The target is a bacterial DUF5615 family PIN-like protein.

Target sequence: MKILLDHNLDRRLKNSLSDFECWTTQEMGWSNAQNGELLSLAEVEGFAVLLTADANIKAQQNLSGRLISVLVLRALNNRLVTHIEMLEDVRSELSKIRKGEVVEIFHR

Starting minibinder sequence: DRRLSRREARRVFLRAFLRFLPHLERIPTDSRLYRRTIRVLRYILREMRSEREIERAFRELKEYVRRALQ

Here is the predicted structure of the unmutated complex.
């Protein structure tokens, strides 16, 4: 499963996802791509999931029929340690996420 | 027209893709046309190593999509 980390995530989060093929938007040269553009680029490159902290993506983007899914990290802050605490839930959702879904994970 | 390295071909692809993107955005994402278009784009990215070939493929794809949306 190939995972793309959005620019709104700390790039160091990749180090805690070493069990997956994980890439950052910076590594792909997509640092300036916005959500619709980013999703299309990621689909073409064969990414299965975009991991993001952008809470608005579910309301802004229609993923029906797309070959990529979105996993949204929802928390009171977006510090690296907070997202690391969510990774067990991230792994759980990754095992069951379907193409074209937007799934939100809430930090306690 | 020379054979591009993998990195060069990716840069040529990205440039052409960004110009194509408005046409892709007109296609309903739950349509067969969308899925076919994505498959063609993946083929171009993976297989083509000529700037002329990539540019031609994007022109042909744009025309194909335009006709399909009539």
């Amino acid at each position: 499963m190939k995972i793309l980390l959005d620019h709104n995530l700390d790039r160091r989060l990749k180090n805690s996802l070493s069990d997956f093929e994980c890439w950052t938007t910076q590594e792909m040269g997509w640092s300036n791509a916005q959500n619709g553009e980013l999703l299309s680029l990621a689909e073409v490159e064969g990414f299965a999931v975009l991991l993001t902290a952008d809470a608005n993506i579910k309301a802004q983007q229609n993923l029906s029929g797309r070959l990529i899914s979105v996993l949204v990290l929802r928390a009171l802050n977006n510090r690296l340690v907070t997202h690391i605490e969510m990774l067990e839930d991230v792994r759980s959702e990754l095992s069951k996420i379907r193409k074209g879904e937007v799934v939100e994970i809430f930090h306690r | 027209d020379r054979r591009l390295s993998r990195r060069e071909a990716r840069r040529v692809f990205l440039r052409a893709f960004l110009r194509f993107l408005p046409h892709l955005e007109r296609i309903p994402t739950d349509s067969r046309l969308y899925r076919r278009t994505i498959r063609v784009l993946r083929y171009i990215l993976r297989e083509m190593r000529s700037e002329r070939e990539i540019e031609r493929a994007f022109r042909e794809l744009k025309e194909y999509v335009r006709r399909a949306l009539q």

Every structure here is a computed model, and every gain, loss or lack of change is a prediction rather than a measurement.

## Round 1

What does L41F, in the binder's second helix, do to the starting design?

It is predicted to stabilize the complex. The binder's Leu41 rests against the target's Val44, and the phenylalanine keeps that partner. Elsewhere, the binder's Ile38 reaches Val44 too, its Tyr34 gains a hydrogen bond to target Ser40, and its Arg10 gains one to the backbone of target Met28. The larger ring may help by adjusting how the helices sit. This variant becomes the reference.

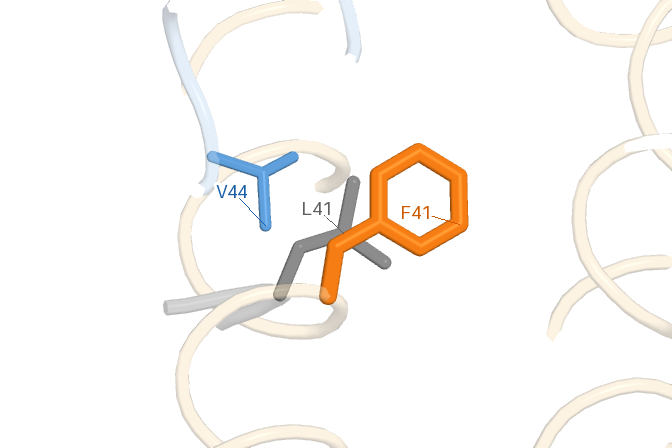
L41F beside target Val44, with the old side chain gray, the new one orange and target residues blue. Only one of the repeated predictions is pictured each time, with dashes for its possible hydrogen bonds; a bond that most other predictions lack is treated as absent in the text.

## Round 2

How does the complex respond to F17K in the binder's first helix?

A large drop in affinity is expected. Phe17 lies against the target's Leu41, whereas the lysine variant cannot be placed on the target with confidence. A flexible, charged side chain is probably a poor substitute for a ring covering a hydrophobic surface. Phe17 stays.

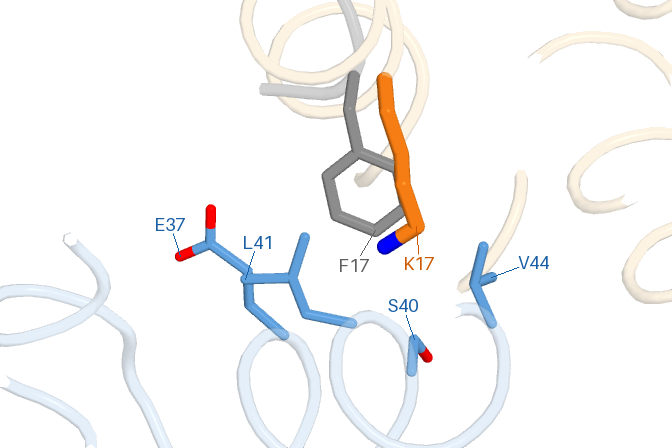
F17K with target Glu37, Ser40, Leu41 and Val44.

## Round 3

What follows from I38V, which shortens a side chain in the binder's second helix by one carbon?

The mutation is predicted to destabilize the complex severely. Ile38 contacts the target's Glu43 and Val44, but with valine no reliable binding arrangement emerges. Both residues are hydrophobic and branched, so isoleucine's extra reach may be what matters, although the contacts cannot confirm this. The reference is unchanged.

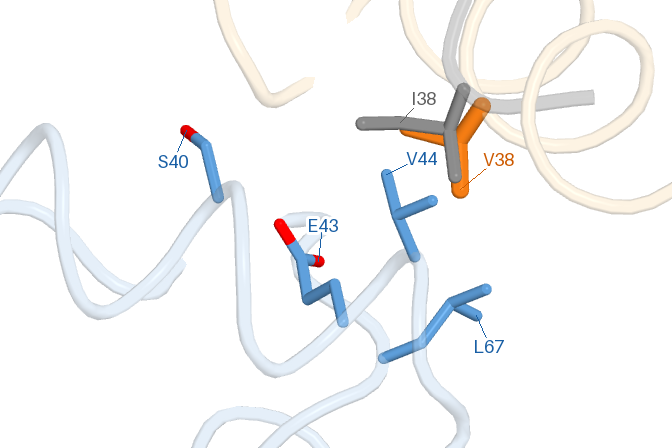
I38V with target Ser40, Glu43, Val44 and Leu67.

## Round 4

How do L14F and L18F fare together in the binder's first helix?

The pair is expected to enhance affinity. Leu14 touches the target's Trp30 and Leu41, while Phe14 touches Leu41 and Glu45. Position 18 switches from target Glu37 to target Leu41, a plausible partner for an aromatic ring.

Hydrogen bonds to the target's backbone also shift: the binder's Thr29 trades Ser64 for Asn62, and its Arg10 and Arg42 lose their bonds to Met28 and Val44, respectively. Neither mutation can be credited alone, and both enter the reference.

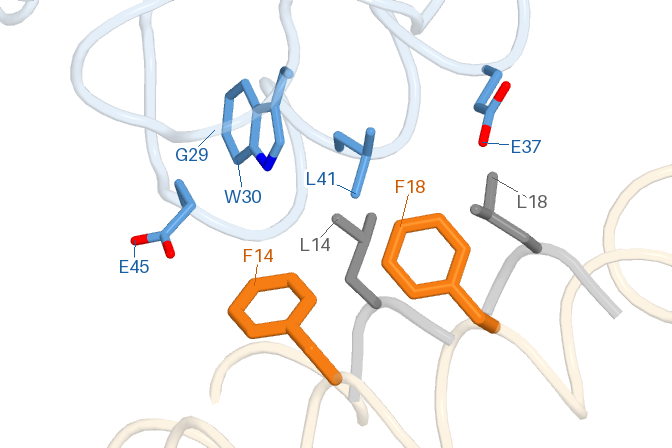
L14F and L18F with target Gly29, Trp30, Glu37, Leu41 and Glu45.

## Round 5

What is the effect of L21F, farther along the same binder helix?

It is predicted to stabilize the complex greatly. Leu21 meets only the target's Glu37, while phenylalanine covers Gly36 as well. Glycine has no side chain, so it probably leaves room for a flat ring to lie close to the target helix.

The binder's Phe17 and Phe18 gain contacts with target Ser40 and Ala33, respectively, and its Thr29 regains the bond to target Ser64, though a few other contacts lapse. Phe21 is carried forward.

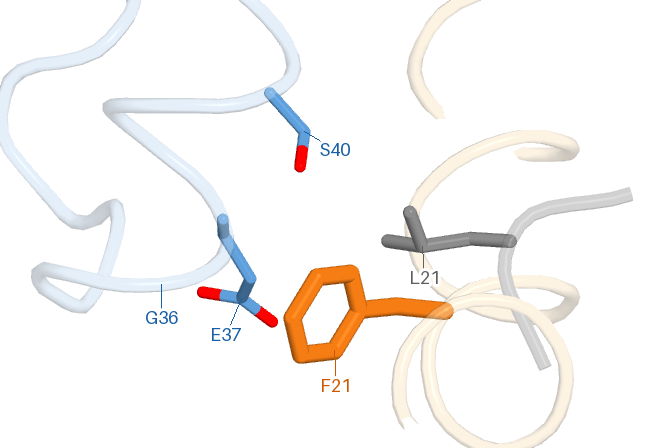
L21F with target Gly36, Glu37 and Ser40.

## Round 6

What happens with T29V in the loop between the binder's helices?

Affinity is expected to fall. Valine resembles threonine in shape and still leans on the target's Arg66, but the hydrogen bond to the backbone of target Ser64 disappears. The binder's neighboring Asp30 also loses its backbone bond to Ser64. This suggests that threonine's hydroxyl helps hold the two loops together, and the reference keeps Thr29.

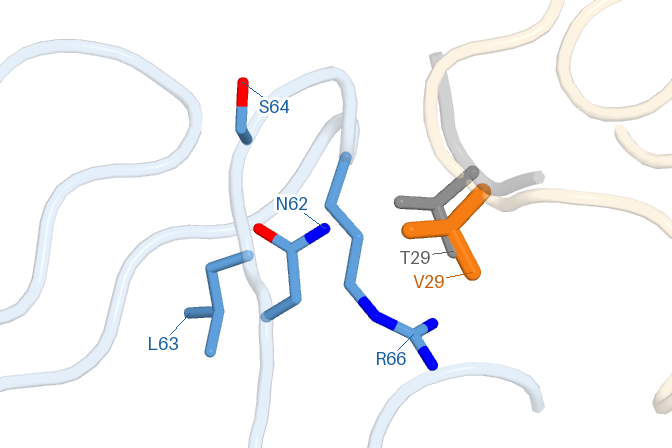
T29V with target Asn62, Leu63, Ser64 and Arg66.

## Round 7

What does F18R in the binder's first helix mean for the complex?

Marked destabilization is predicted. Phe18 spans the target's Ala33, Glu37 and Leu41, while arginine makes no lasting contact, even with the oppositely charged Glu37 nearby. The binder's Phe21 also loses target Gly36 and Glu37, and its Phe17 loses Ser40. The three rings appear to support one another as a hydrophobic cluster. Phe18 remains.

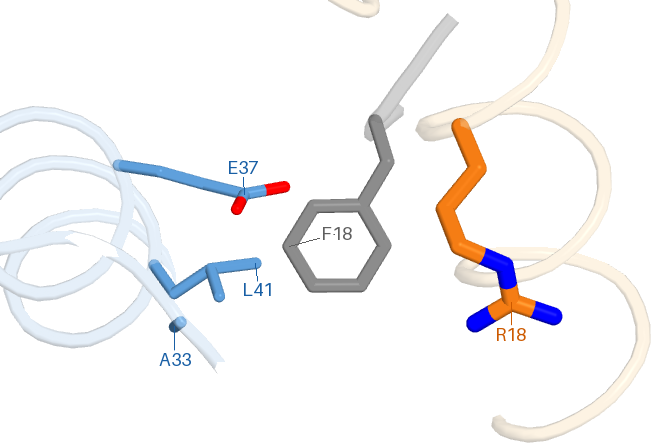
F18R with target Ala33, Glu37 and Leu41.

## Round 8

What comes of F41L, which restores the original residue in the binder's second helix?

Affinity is expected to stay about the same. Either side chain sits against the target's Val44, and the only contact lost is between binder Phe18 and target Ala33. The benefit seen in round 1 may depend on the rest of the design, and matter less now that the first helix has changed. The reference retains Phe41.

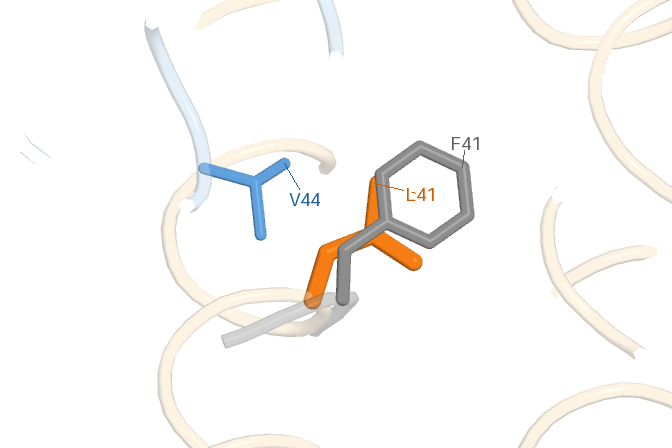
F41L beside target Val44.

## Round 9

How does combining F14I and F21E in the binder's first helix play out?

Together they are predicted to reduce affinity sharply. Ile14 keeps the target's Trp30 but lacks Phe14's contact with target Leu41. Glu21 gives up target Gly36 and brings a negative charge close to target Glu37. Repulsion and lost packing are both plausible causes, but the two mutations' shares cannot be separated. Neither is kept.

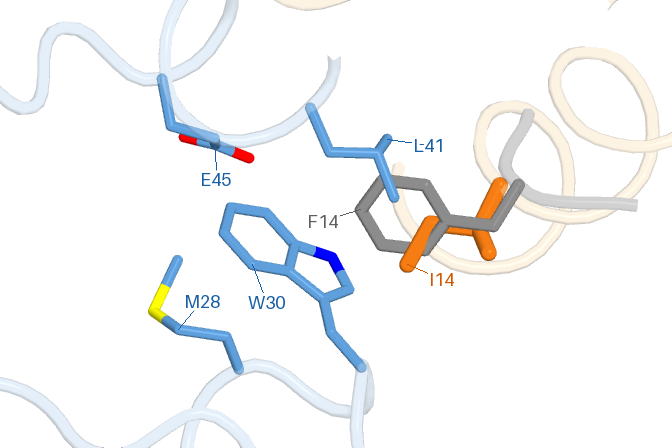
F14I with target Met28, Trp30, Leu41 and Glu45.

## Round 10

Where does R42I, in the binder's second helix, leave the design?

It is predicted to destabilize the complex substantially. Arg42 packs against the target's Val44 and hydrogen-bonds to the backbone of Glu43 and Val44. Isoleucine preserves the packing, but its side chain cannot form those bonds. The binder's Phe17, Phe18 and Phe21 each lose a contact too, suggesting that the arginine helps position the whole binder. Arg42 stays.

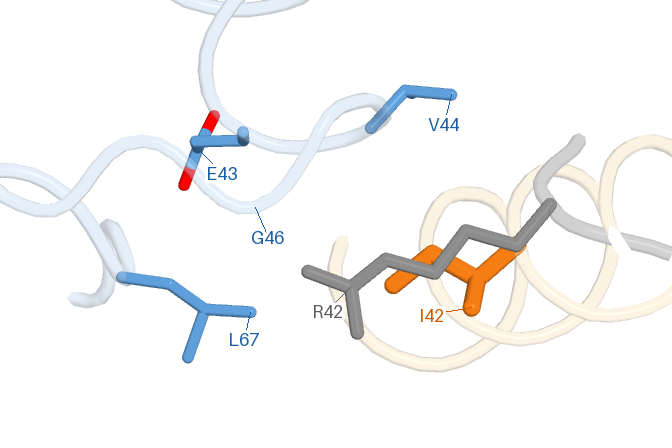
R42I with target Glu43, Val44, Gly46 and Leu67.

## Round 11

What about R35K, also in the binder's second helix?

No appreciable change in stability is predicted. Arg35 only grazes the target's Leu67, and lysine just brushes Gly65 in the same target loop. Exchanging one long, positive side chain for another probably matters little at the edge of the interface. The reference stands.

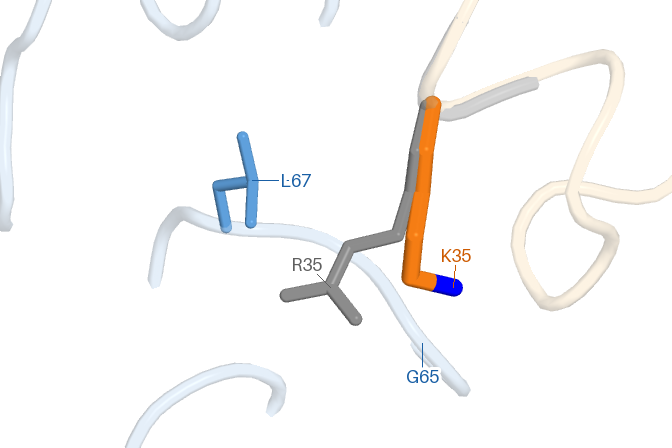
R35K with target Gly65 and Leu67.

## Round 12

How does the design fare when F14L returns leucine to the binder's first helix?

The mutation is expected to enhance affinity. Leucine touches the same target residues as phenylalanine, Trp30 and Leu41, and the binder's Arg10 recovers its hydrogen bond to the backbone of target Met28. The smaller side chain may fit more comfortably, although that bond also returns in rounds 7 and 9 and so is no guarantee of improvement.

The result hints that L18F drove the gain in round 4, but Phe21 has been added since. Leu14 joins the reference.

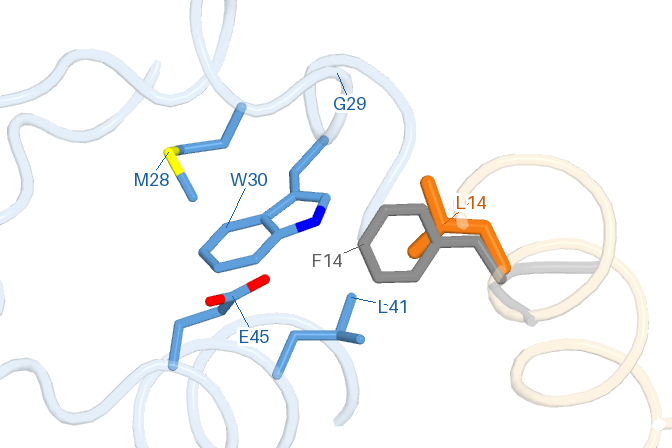
F14L with target Met28, Gly29, Trp30, Leu41 and Glu45.

## Round 13

What does F41Y, adding a hydroxyl to a ring in the binder's second helix, do?

The predicted effect on affinity is essentially neutral. Tyrosine meets the target's Val44 just as phenylalanine does, and its hydroxyl gains no bond to the target. At this stage, leucine and both aromatic residues seem to cover Val44 adequately. Phe41 is retained.

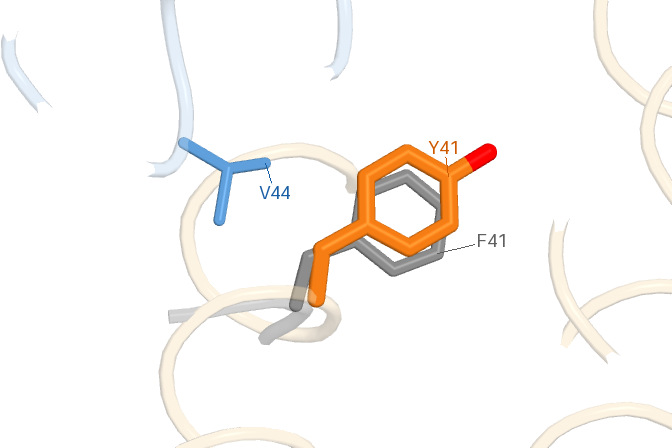
F41Y beside target Val44.

## Round 14

What results from D30S in the binder's loop?

The complex is predicted to be about as stable as before. Serine loses Asp30's packing against the target's Ser64 but keeps the hydrogen bond between their backbones. That bond needs no particular side chain, which probably explains the tolerance. The reference keeps Asp30.

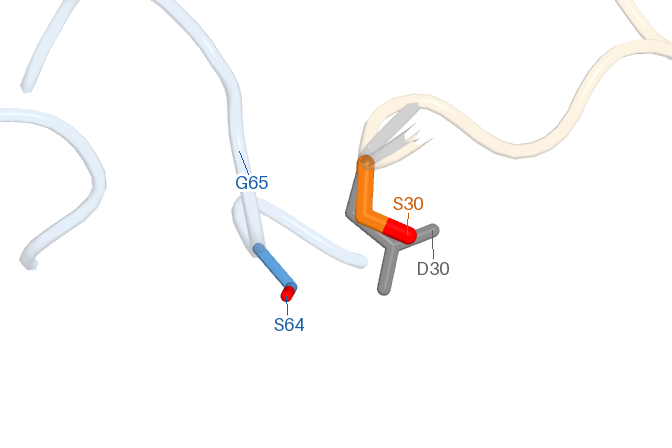
D30S with target Ser64 and Gly65.

## Round 15

How does R39E, a charge reversal in the binder's second helix, affect the complex?

Affinity is expected to be largely unaffected. Neither arginine nor glutamate has a persistent contact with the target here, so the charge probably has little bearing on the interface. Arg39 remains.

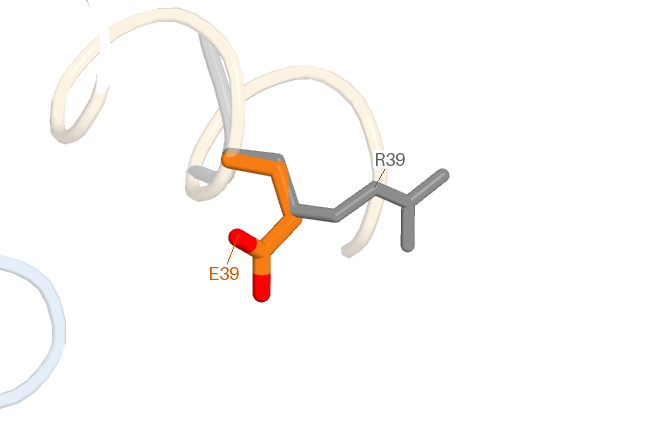
R39E, with no target residue close enough to be drawn.

## Round 16

What is the outcome of Y34V in the binder's second helix?

It is predicted to destabilize the complex drastically. Tyr34 lies against the target's Glu43 and hydrogen-bonds to Ser40, Glu43 and Arg66, linking a target helix and loop. With valine, no trustworthy arrangement of the complex is found. Valine lacks both the ring's reach and the hydroxyl, and either loss could contribute. Tyr34 stays.

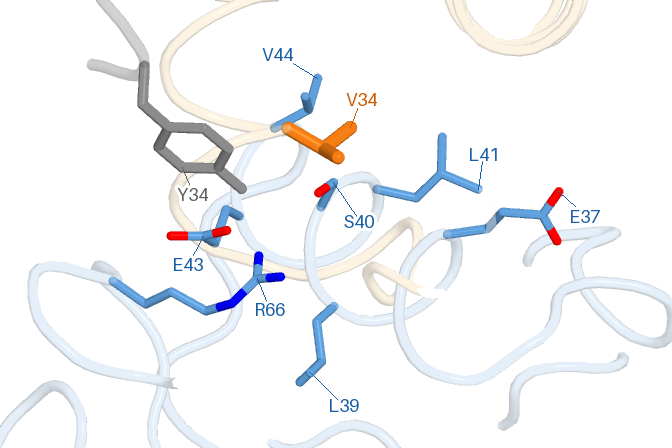
Y34V laid onto the reference's pose, with target Glu37, Leu39, Ser40, Leu41, Glu43, Val44 and Arg66.

## The resulting design

The best design is the reference from round 12, which differs from the start by L18F, L21F and L41F. Its interface is modelled with confidence, and it is expected to have much higher affinity than the starting design.

Final sequence: DRRLSRREARRVFLRAFFRFFPHLERIPTDSRLYRRTIRVFRYILREMRSEREIERAFRELKEYVRRALQ

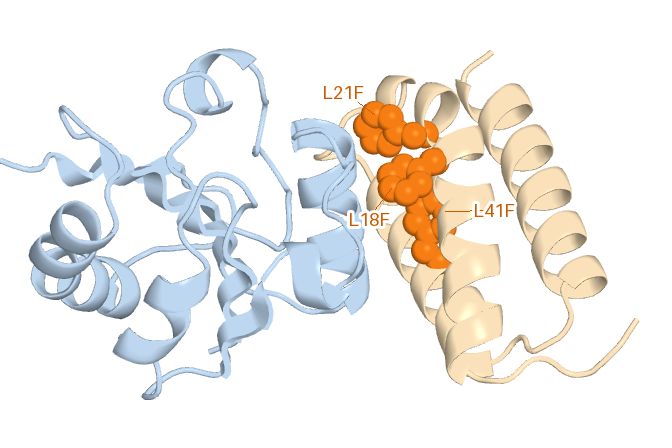
The whole final complex, with the target pale blue, the binder pale orange and side chains that differ from the start as orange spheres.

## What this target wants

The predictions favor broad hydrophobic coverage of the target helix running from Gly36 to Glu45. In the binder's first helix, phenylalanines at 17, 18 and 21 cover target Ala33, Gly36, Glu37, Ser40 and Leu41, while position 14 does better with leucine than phenylalanine against target Trp30 and Leu41. In the second helix, position 38 favors isoleucine against target Val44, and position 41 accepts leucine, phenylalanine or tyrosine once the first helix has its added rings.

Around this patch, the models favor specific hydrogen bonds. The binder's Tyr34 engages target Ser40, Glu43 and Arg66, its Arg42 holds the backbone of Glu43 and Val44, and its Thr29 holds the backbone of Asn62 and Ser64. The binder's Arg10 bonds to target Met28 and forms a salt bridge with Glu45, though it is never mutated. Binder positions 30, 35 and 39 tolerate the substitutions tried.

The predictions argue against positive charges at binder positions 17 and 18, against shortening Ile38, and against replacing Thr29, Tyr34 or Arg42 with small or branched hydrophobic residues. A negative charge at binder position 21, beside target Glu37, also looks unfavorable, although it is tested only alongside another mutation.